Client: The target is cytochrome c from a Xanthomonadales bacterium. Its sequence: MPLISPFRLRAQRLGLVAALLLASTSLAAQSVRPDQAIEYRQSVYQVILWNFQPLGAMARGRIPFDRTTFRRHAQRLANLSGHLLEGFPEGSDSGAETAAKAEIWENWADFESKMNDFRKASRELAVASRTEDFEALKTRFGAVGGTCKACHDSYKID

The starting minibinder: MLTPAQERALRRFFRATRRFKRRARETGDLREAARRFRRAVARIYRDNGRSAFRYIRRSMRNIDFLEDYYVADGDGDDEDIELFLILFDFFI

The two are predicted to dock like this:
């Protein structure tokens, strides 16, 4: 029986490697897995809460108002508010435990609008925290809370 | 990917959160509402084991954190209750 040509065996191996590489690159073409996106946005929510809670405690008289502390948390909140939307890529209504409703992706323009309301109110609170009096800061904090509630009422599983 | 049993446990959890929020608003007693909610979660854990429910465990740790700031003396006007519920919704 004639020996198999080295060129044919090498060509077959290169063809298989190319096919495997193409399949691997096709699988790797997904930018973010749904479970990773869910983990990301839930982690951002944790850091938001860490900074939102002391603002609320001061606004409600549960701890004393301190402008330096209030301003620090308000500035962090404003920065964090810009990190949520990227955590909601298409298809991340599933893949891990999540409270996000599928309606987010069916009504993306409205969801984005509500997220932008949160970002705007958070930035305004941060600016106000430098100079406005405590009564004004309580009102502006209430406005931030209202944007949180509006989004949660529409898009969080209840 | 969640199993059907995990999905049912999450639906039970979210129903329990809805009952908690309703009770808190209707009674104004956040401490009692939270106690009832914790009992409901304990039943979900008993029926399903705790290791499968990272999201539920995270939510419950954060509720402990909030209670230290908002529920210690059991009082609350309507604004205190609504703020607590906004914060509660971040955790779940």
């Amino acid at each position: 029986m004639p020996l198999i040509s080295p060129f044919r065996l090498r060509a077959q191996r290169l063809g298989l490697v190319a096919a495997l590489l193409l399949a691997s690159t096709s699988l790797a073409a997904q930018s973010v897995r749904p479970d990773q996106a869910i983990e990301y946005r839930q982690s951002v929510y944790q850091v938001i809460l860490w900074n939102f809670q002391p603002l609320g405690a001061m606004a409600r008289g549960r701890i004393p108002f301190d402008r330096t502390t209030f301003r620090r948390h308000a500035q962090r909140l404003a920065n964090l508010s810009g990190h949520l939307l990227e955590g909601f890529p298409e298809g991340s209504d599933s893949g891990a435990e999540t409270a996000a409703k599928a309606e987010i992706w069916e009504n993306w323009a409205d969801f984005e609008s509500k997220m932008n309301d949160f970002r705007k109110a958070s930035r305004e609170l941060a600016v106000a925290s430098r100079t406005e009096d405590f009564e004004a800061l309580k009102t502006r904090f209430g406005a931030v809370g209202g944007t949180c509630k509006a989004c949660h009422d529409s898009y969080k599983i209840d | 990917m969640l199993t059907p049993a995990q999905e049912r446990a999450l639906r039970r959890f979210f129903r329990a959160t809805r009952r908690f929020k309703r009770r808190a608003r209707e009674t104004g007693d956040l401490r009692e509402a939270a106690r009832r909610f914790r009992r409901a979660v304990a039943r979900i854990y008993r029926d399903n084991g705790r290791s499968a429910f990272r999201y539920i465990r995270r939510s419950m740790r954060n509720i402990d954190f909030l209670e230290d700031y908002y529920v210690a003396d059991g009082d609350g006007d309507d604004e205190d209750i609504e703020l607590f519920l906004i914060l509660f919704d971040f955790f779940i």

Where is the site?

Consultant: It spans the target's helices around Y45 to R60 and F141 to H152, the loop around E97, and the C-terminal tail. All structures and binding changes here are computed predictions, not observations.

Client: The first candidate is Q6R in binder helix 1, where Q6 makes no lasting target contact. True or false: it would boost affinity.

Consultant: True, predicted affinity rises sharply, probably because R6 forms a salt bridge with target E97. This becomes the incumbent, the design that further substitutions build on.

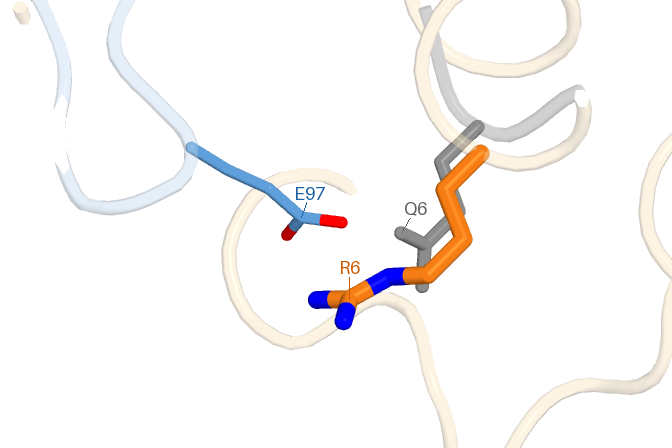
Q6R beside target E97, with the old side chain gray, the new one orange and the target blue. The close-ups each come from a single predicted structure, whose polar contacts are dashed; the text follows the consensus of the predictions, so the two can differ.

Client: Binder Y70, in helix 3, rests on target Q53, G56 and A57 and hydrogen-bonds to the Q53 and A57 backbone. Which way does affinity move with Y70F?

Consultant: Steeply downward, in the prediction. F70 still touches G56 and A57, but lacks the hydroxyl for those backbone bonds, which likely explains the drop.

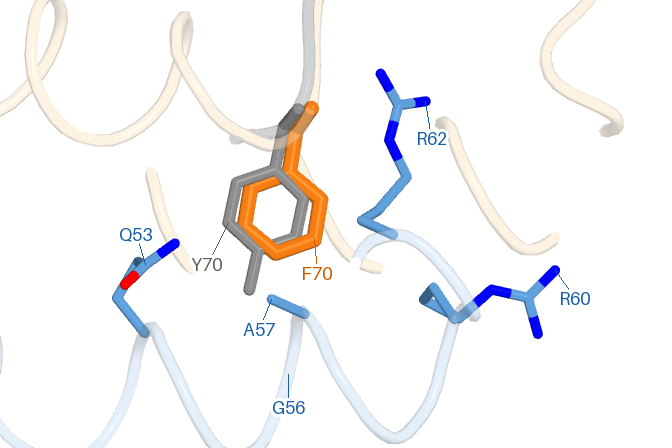
Y70F with target Q53, G56 and A57.

Client: Near the binder's N-terminus, L2 touches target E97, while R18 in helix 1 bonds to target D158's backbone. Tell me if L2M+R18N compromises binding.

Consultant: No, predicted binding is intact, and the incumbent stays. M2 adds contact with target A96, while N18 touches D158 without the bond. The changes may be minor or may cancel.

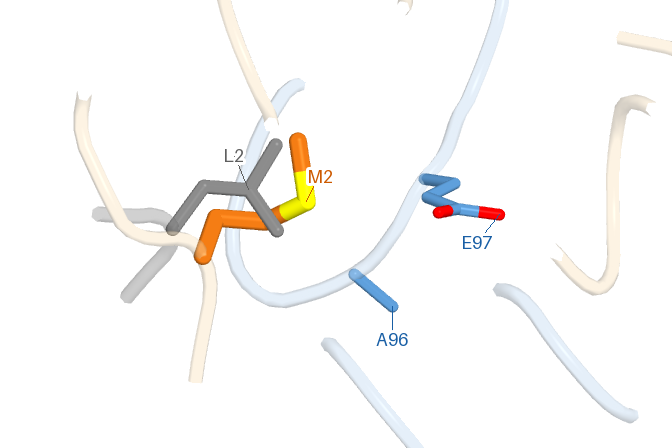
L2M with target A96 and E97.

Client: Binder Y69, in helix 3, lies against target Q53. Is Y69E likely to hurt the interaction?

Consultant: Yes, it is predicted to hurt badly. E69 hydrogen-bonds to Q53, but salt bridges from binder R58 and D89 to target E39 and K156 disappear. Those distant losses may matter more than the local change.

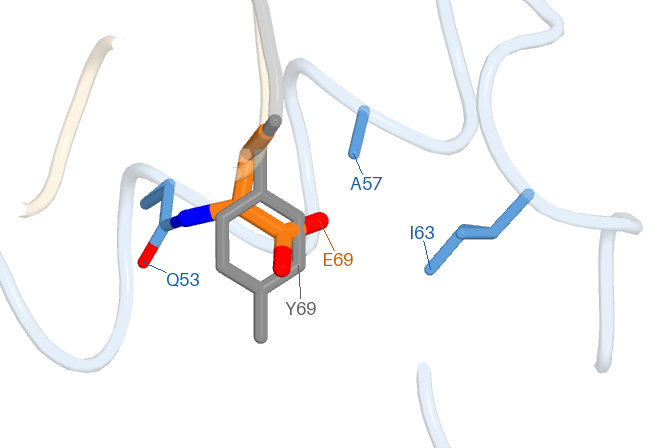
Y69E with target Q53, A57 and I63.

Client: Binder F65 in helix 3 touches target L49, W50 and Q53; F90 in helix 4 touches target Y45, I48, C148 and H152; and terminal I92 touches target Y45, A100 and K156. Can F65R+F90M+I92F be regarded as beneficial?

Consultant: Yes, modelled binding improves, making this the incumbent. R65 keeps W50, and M90 sits against target Y45, I48, L49 and F52. F92 additionally reaches target F88, I104, H152 and Y155. Its ring may fill that largely aromatic pocket better, though no single substitution can take the credit.

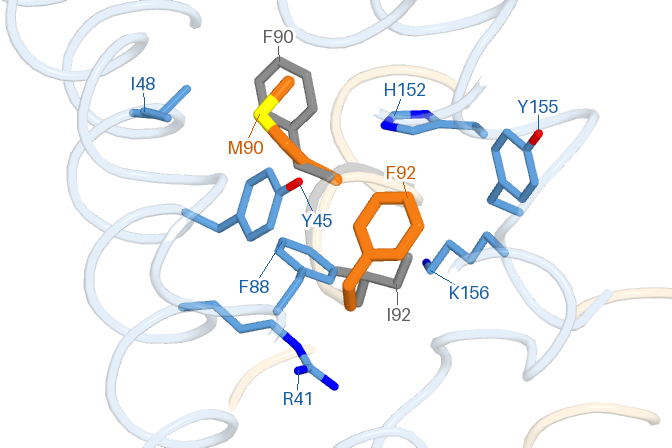
I92F and F90M with target Y45, I48, F88, H152 and Y155.

Client: Binder L87, in helix 4, contacts target L49 and F52. Is complex formation favoured or disfavoured by L87F?

Consultant: Neither, by the prediction, so L87 stays. The ring adds target Q53 while binder M90 loses L49, possibly an even trade.

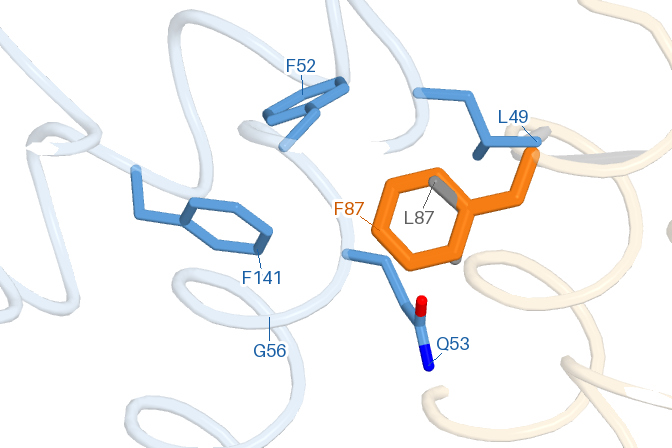
L87F with target L49, F52 and Q53.

Client: Binder Y69 now touches target Q53 and I63. True or false: Y69E would boost this incumbent's affinity.

Consultant: False; predicted affinity stays level, and Y69 remains. E69 again bonds to Q53, but nothing is lost elsewhere this time. The earlier penalty apparently depends on the surrounding design.

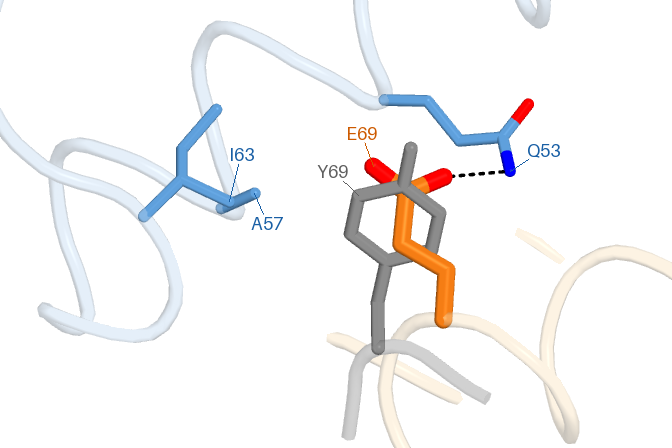
Y69E with target Q53, A57 and I63.

Client: Binder E79, in helix 4, forms a salt bridge with target R60. Which direction does affinity move with E79Y?

Consultant: Nowhere, in the model, so it is not kept. Y79 leans on R60, and binder D77 and D80 probably supply enough negative charge already.

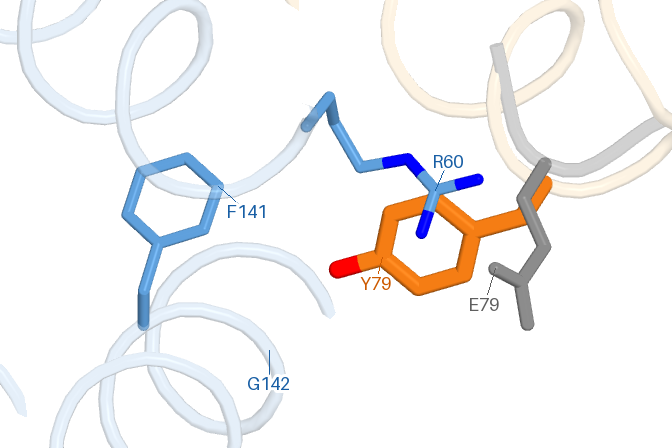
E79Y with target R60 and F141.

Client: Binder L10 in helix 1 touches target E97, and D89 in helix 4 touches target H152 and pairs with K156. Does L10Q+D89G compromise binding?

Consultant: Yes, predicted binding weakens. Q10 still meets E97, but G89 only grazes H152 and K156. Losing the salt bridge and loosening the helix are plausible causes, although L10Q may contribute.

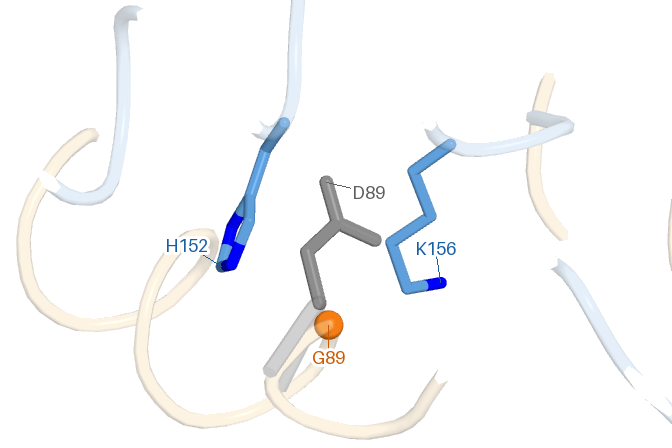
D89G with target H152 and K156.

Client: Binder R54 in helix 3 bonds through its backbone to target E97, and binder loop residue D77 pairs with target R60. Is R54Q+D77N likely to hurt?

Consultant: No, the interaction is expected to stay the same, and the incumbent stands. Q54 preserves the backbone bond. N77 scarcely reaches R60, which presumably has enough other acidic partners.

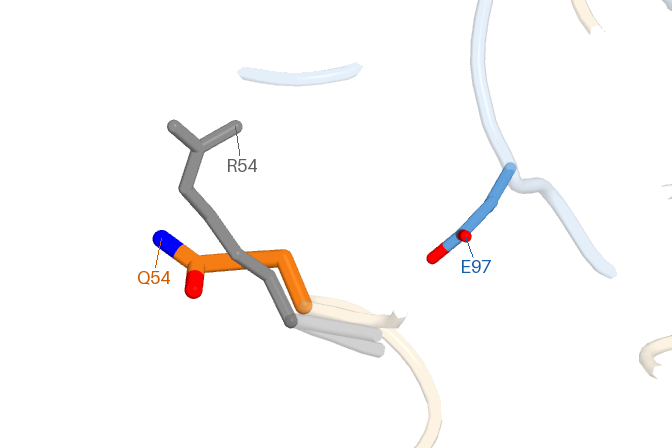
R54Q with target E97.

Client: Binder F92 occupies the pocket lined by target Y45, F88 and Y155. Can F92D be considered beneficial?

Consultant: No, it is predicted to be detrimental. D92 gains a salt bridge with target R41 and hydrogen bonds with Q42 and the T98 to A100 loop, but these apparently cannot replace hydrophobic packing.

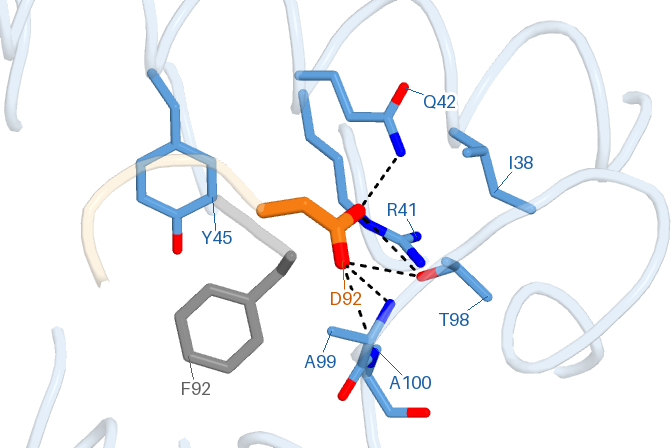
F92D with target R41, Q42, Y45 and T98.

Client: Binder F14 in helix 1 touches target A99 and I157, while N62 in helix 3 bonds to target Q46 and touches L49. Does F14L+N62H favour or disfavour the complex?

Consultant: The modelled complex is disfavoured. L14 keeps only I157, and H62 touches Q46 and L49 without the hydrogen bond. Either loss could be responsible, despite new polar contacts from binder R58.

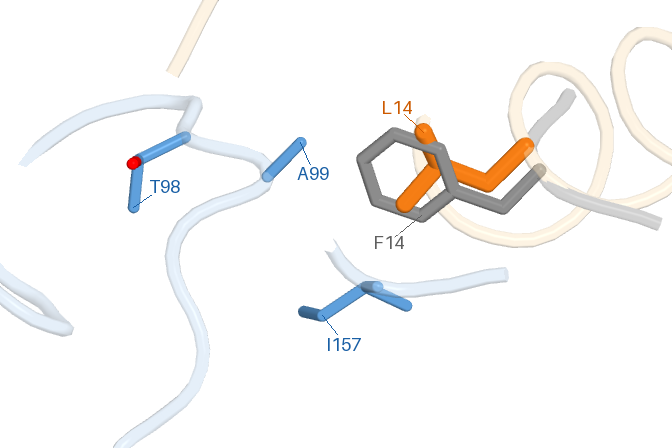
F14L with target A99 and I157.

Client: With binder F14 on target A99 and I157, and binder D77 paired with target R60, true or false: F14Y+D77S would boost affinity.

Consultant: False; computed affinity goes down. Y14 keeps both contacts and bonds to target T98's backbone, while S77 hydrogen-bonds to R60. Since D77's charge seems dispensable in R54Q+D77N, burying a hydroxyl at 14 may be the cost, but the contacts do not settle it.

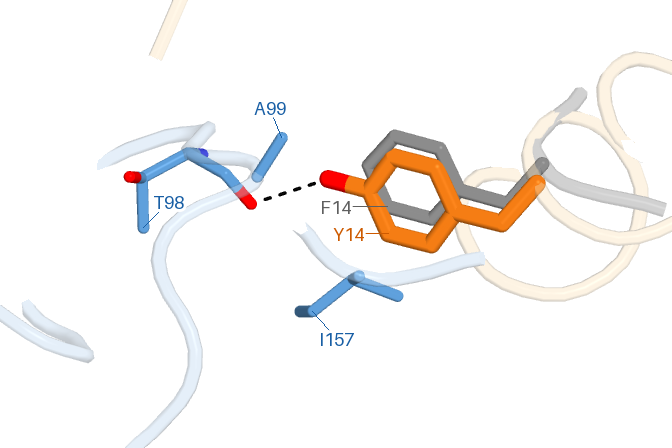
F14Y with target T98, A99 and I157.

Client: Binder Y55 in helix 3 lies on target E97 and A99, and binder loop residue D75 pairs with target R62. Where does affinity go with Y55V+D75E?

Consultant: Downward, as predicted here. V55 holds E97 but no longer reaches A99, and E75 loses the salt bridge. Either could account for it.

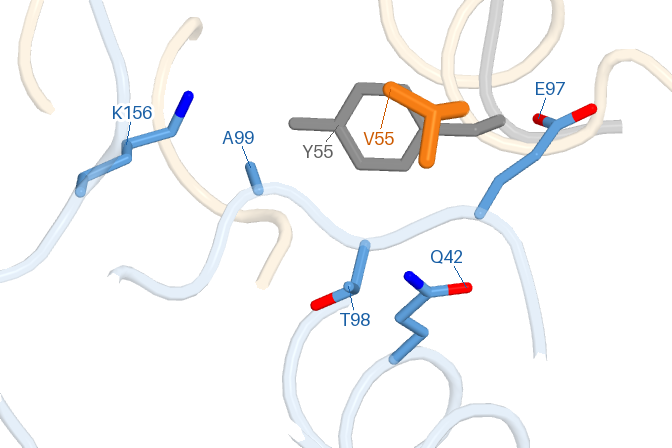
Y55V with target E97 and A99.

Client: Binder loop residue F53 only brushes target E97, while binder F92 fills the pocket by target Y45. Tell me if F53R+F92I compromises binding.

Consultant: No, modelled binding holds, and the incumbent is unchanged. R53 finds no stable partner, while I92 retains target Y45, A100 and K156. A smaller hydrophobic residue may therefore suffice, at least alongside R53.

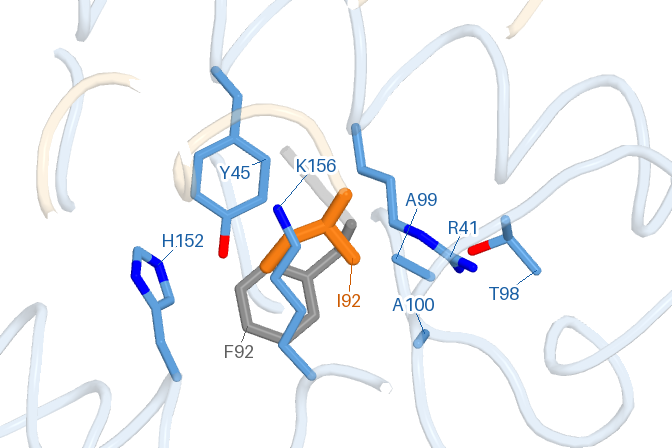
F92I with target Y45, A100 and K156.

Client: Binder F53 skims target E97, and binder L87 rests on target L49 and F52. Is F53S+L87E likely to hurt?

Consultant: No, it is predicted to help, and becomes the incumbent. S53 hydrogen-bonds to E97, E87 keeps L49 and F52 and adds target Q53, and binder L83 and I86 settle against F52. The new bond or the extra packing may outweigh contacts lost by binder Y69 and Y70.

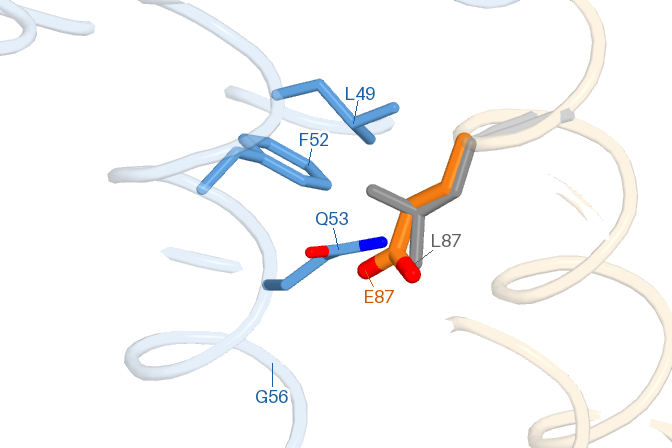
L87E with target L49, F52 and Q53.

Client: Binder Y55 now lies along target E97, T98 and A99, with a backbone bond to E97. Can Y55R be regarded as beneficial?

Consultant: No, it is detrimental to predicted binding. R55 pairs with target E39 and bonds to Q42, but gives up T98, A99 and the backbone bond. Binder D89 also loses its bridge to target K156. An aromatic ring seems to suit this target loop better.

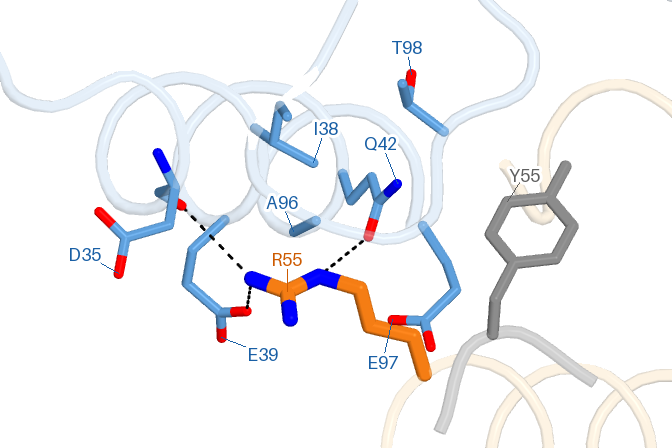
Y55R with target E39, Q42 and E97.

Client: Which design is best overall?

Consultant: The one carrying Q6R+F53S+F65R+L87E+F90M+I92F. It is predicted to bind far better than the start, with a confidently modelled interface. Its sequence: MLTPARERALRRFFRATRRFKRRARETGDLREAARRFRRAVARIYRDNGRSASRYIRRSMRNIDRLEDYYVADGDGDDEDIELFLIEFDMFF

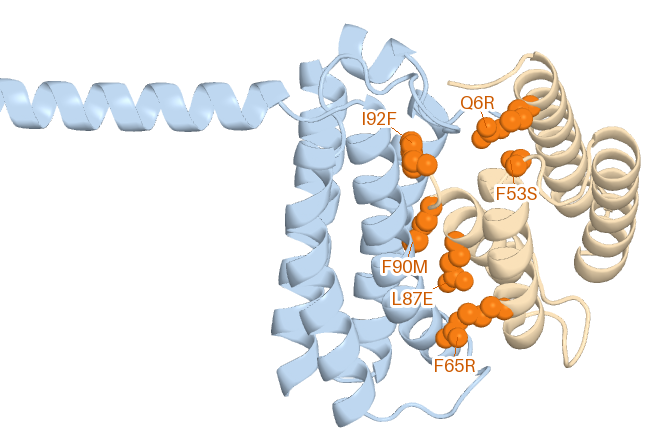
The final complex, with the target pale blue, the binder pale orange and side chains that differ from the start as orange spheres.

Client: What does this target want from a binder?

Consultant: The predictions favour a hydrophobic core, with binder L83, I86 and M90 around target F52, and phenylalanine or perhaps isoleucine at 92 beside target Y45. Position 87 is more tolerant, accepting leucine, phenylalanine or, alongside S53, glutamate. Against the target's E97 to A99 loop, they favour keeping the binder's F14 and Y55.

Around that core, they favour a polar partner for target E97, first binder R6 and in the final model S53. Acidic binder residues should face target R60, R62 and K156, although R60 can spare a partner.

They argue against aspartate at binder position 92, arginine at 55 and removing the Y70 hydroxyl, though its bonds do not persist in the final model. Paired substitutions also suggest caution at binder N62, D75 and D89, and glutamate at 69 is neutral at best. Above all, avoid trading good packing for extra polar contacts: at both 55 and 92, that lowers predicted binding.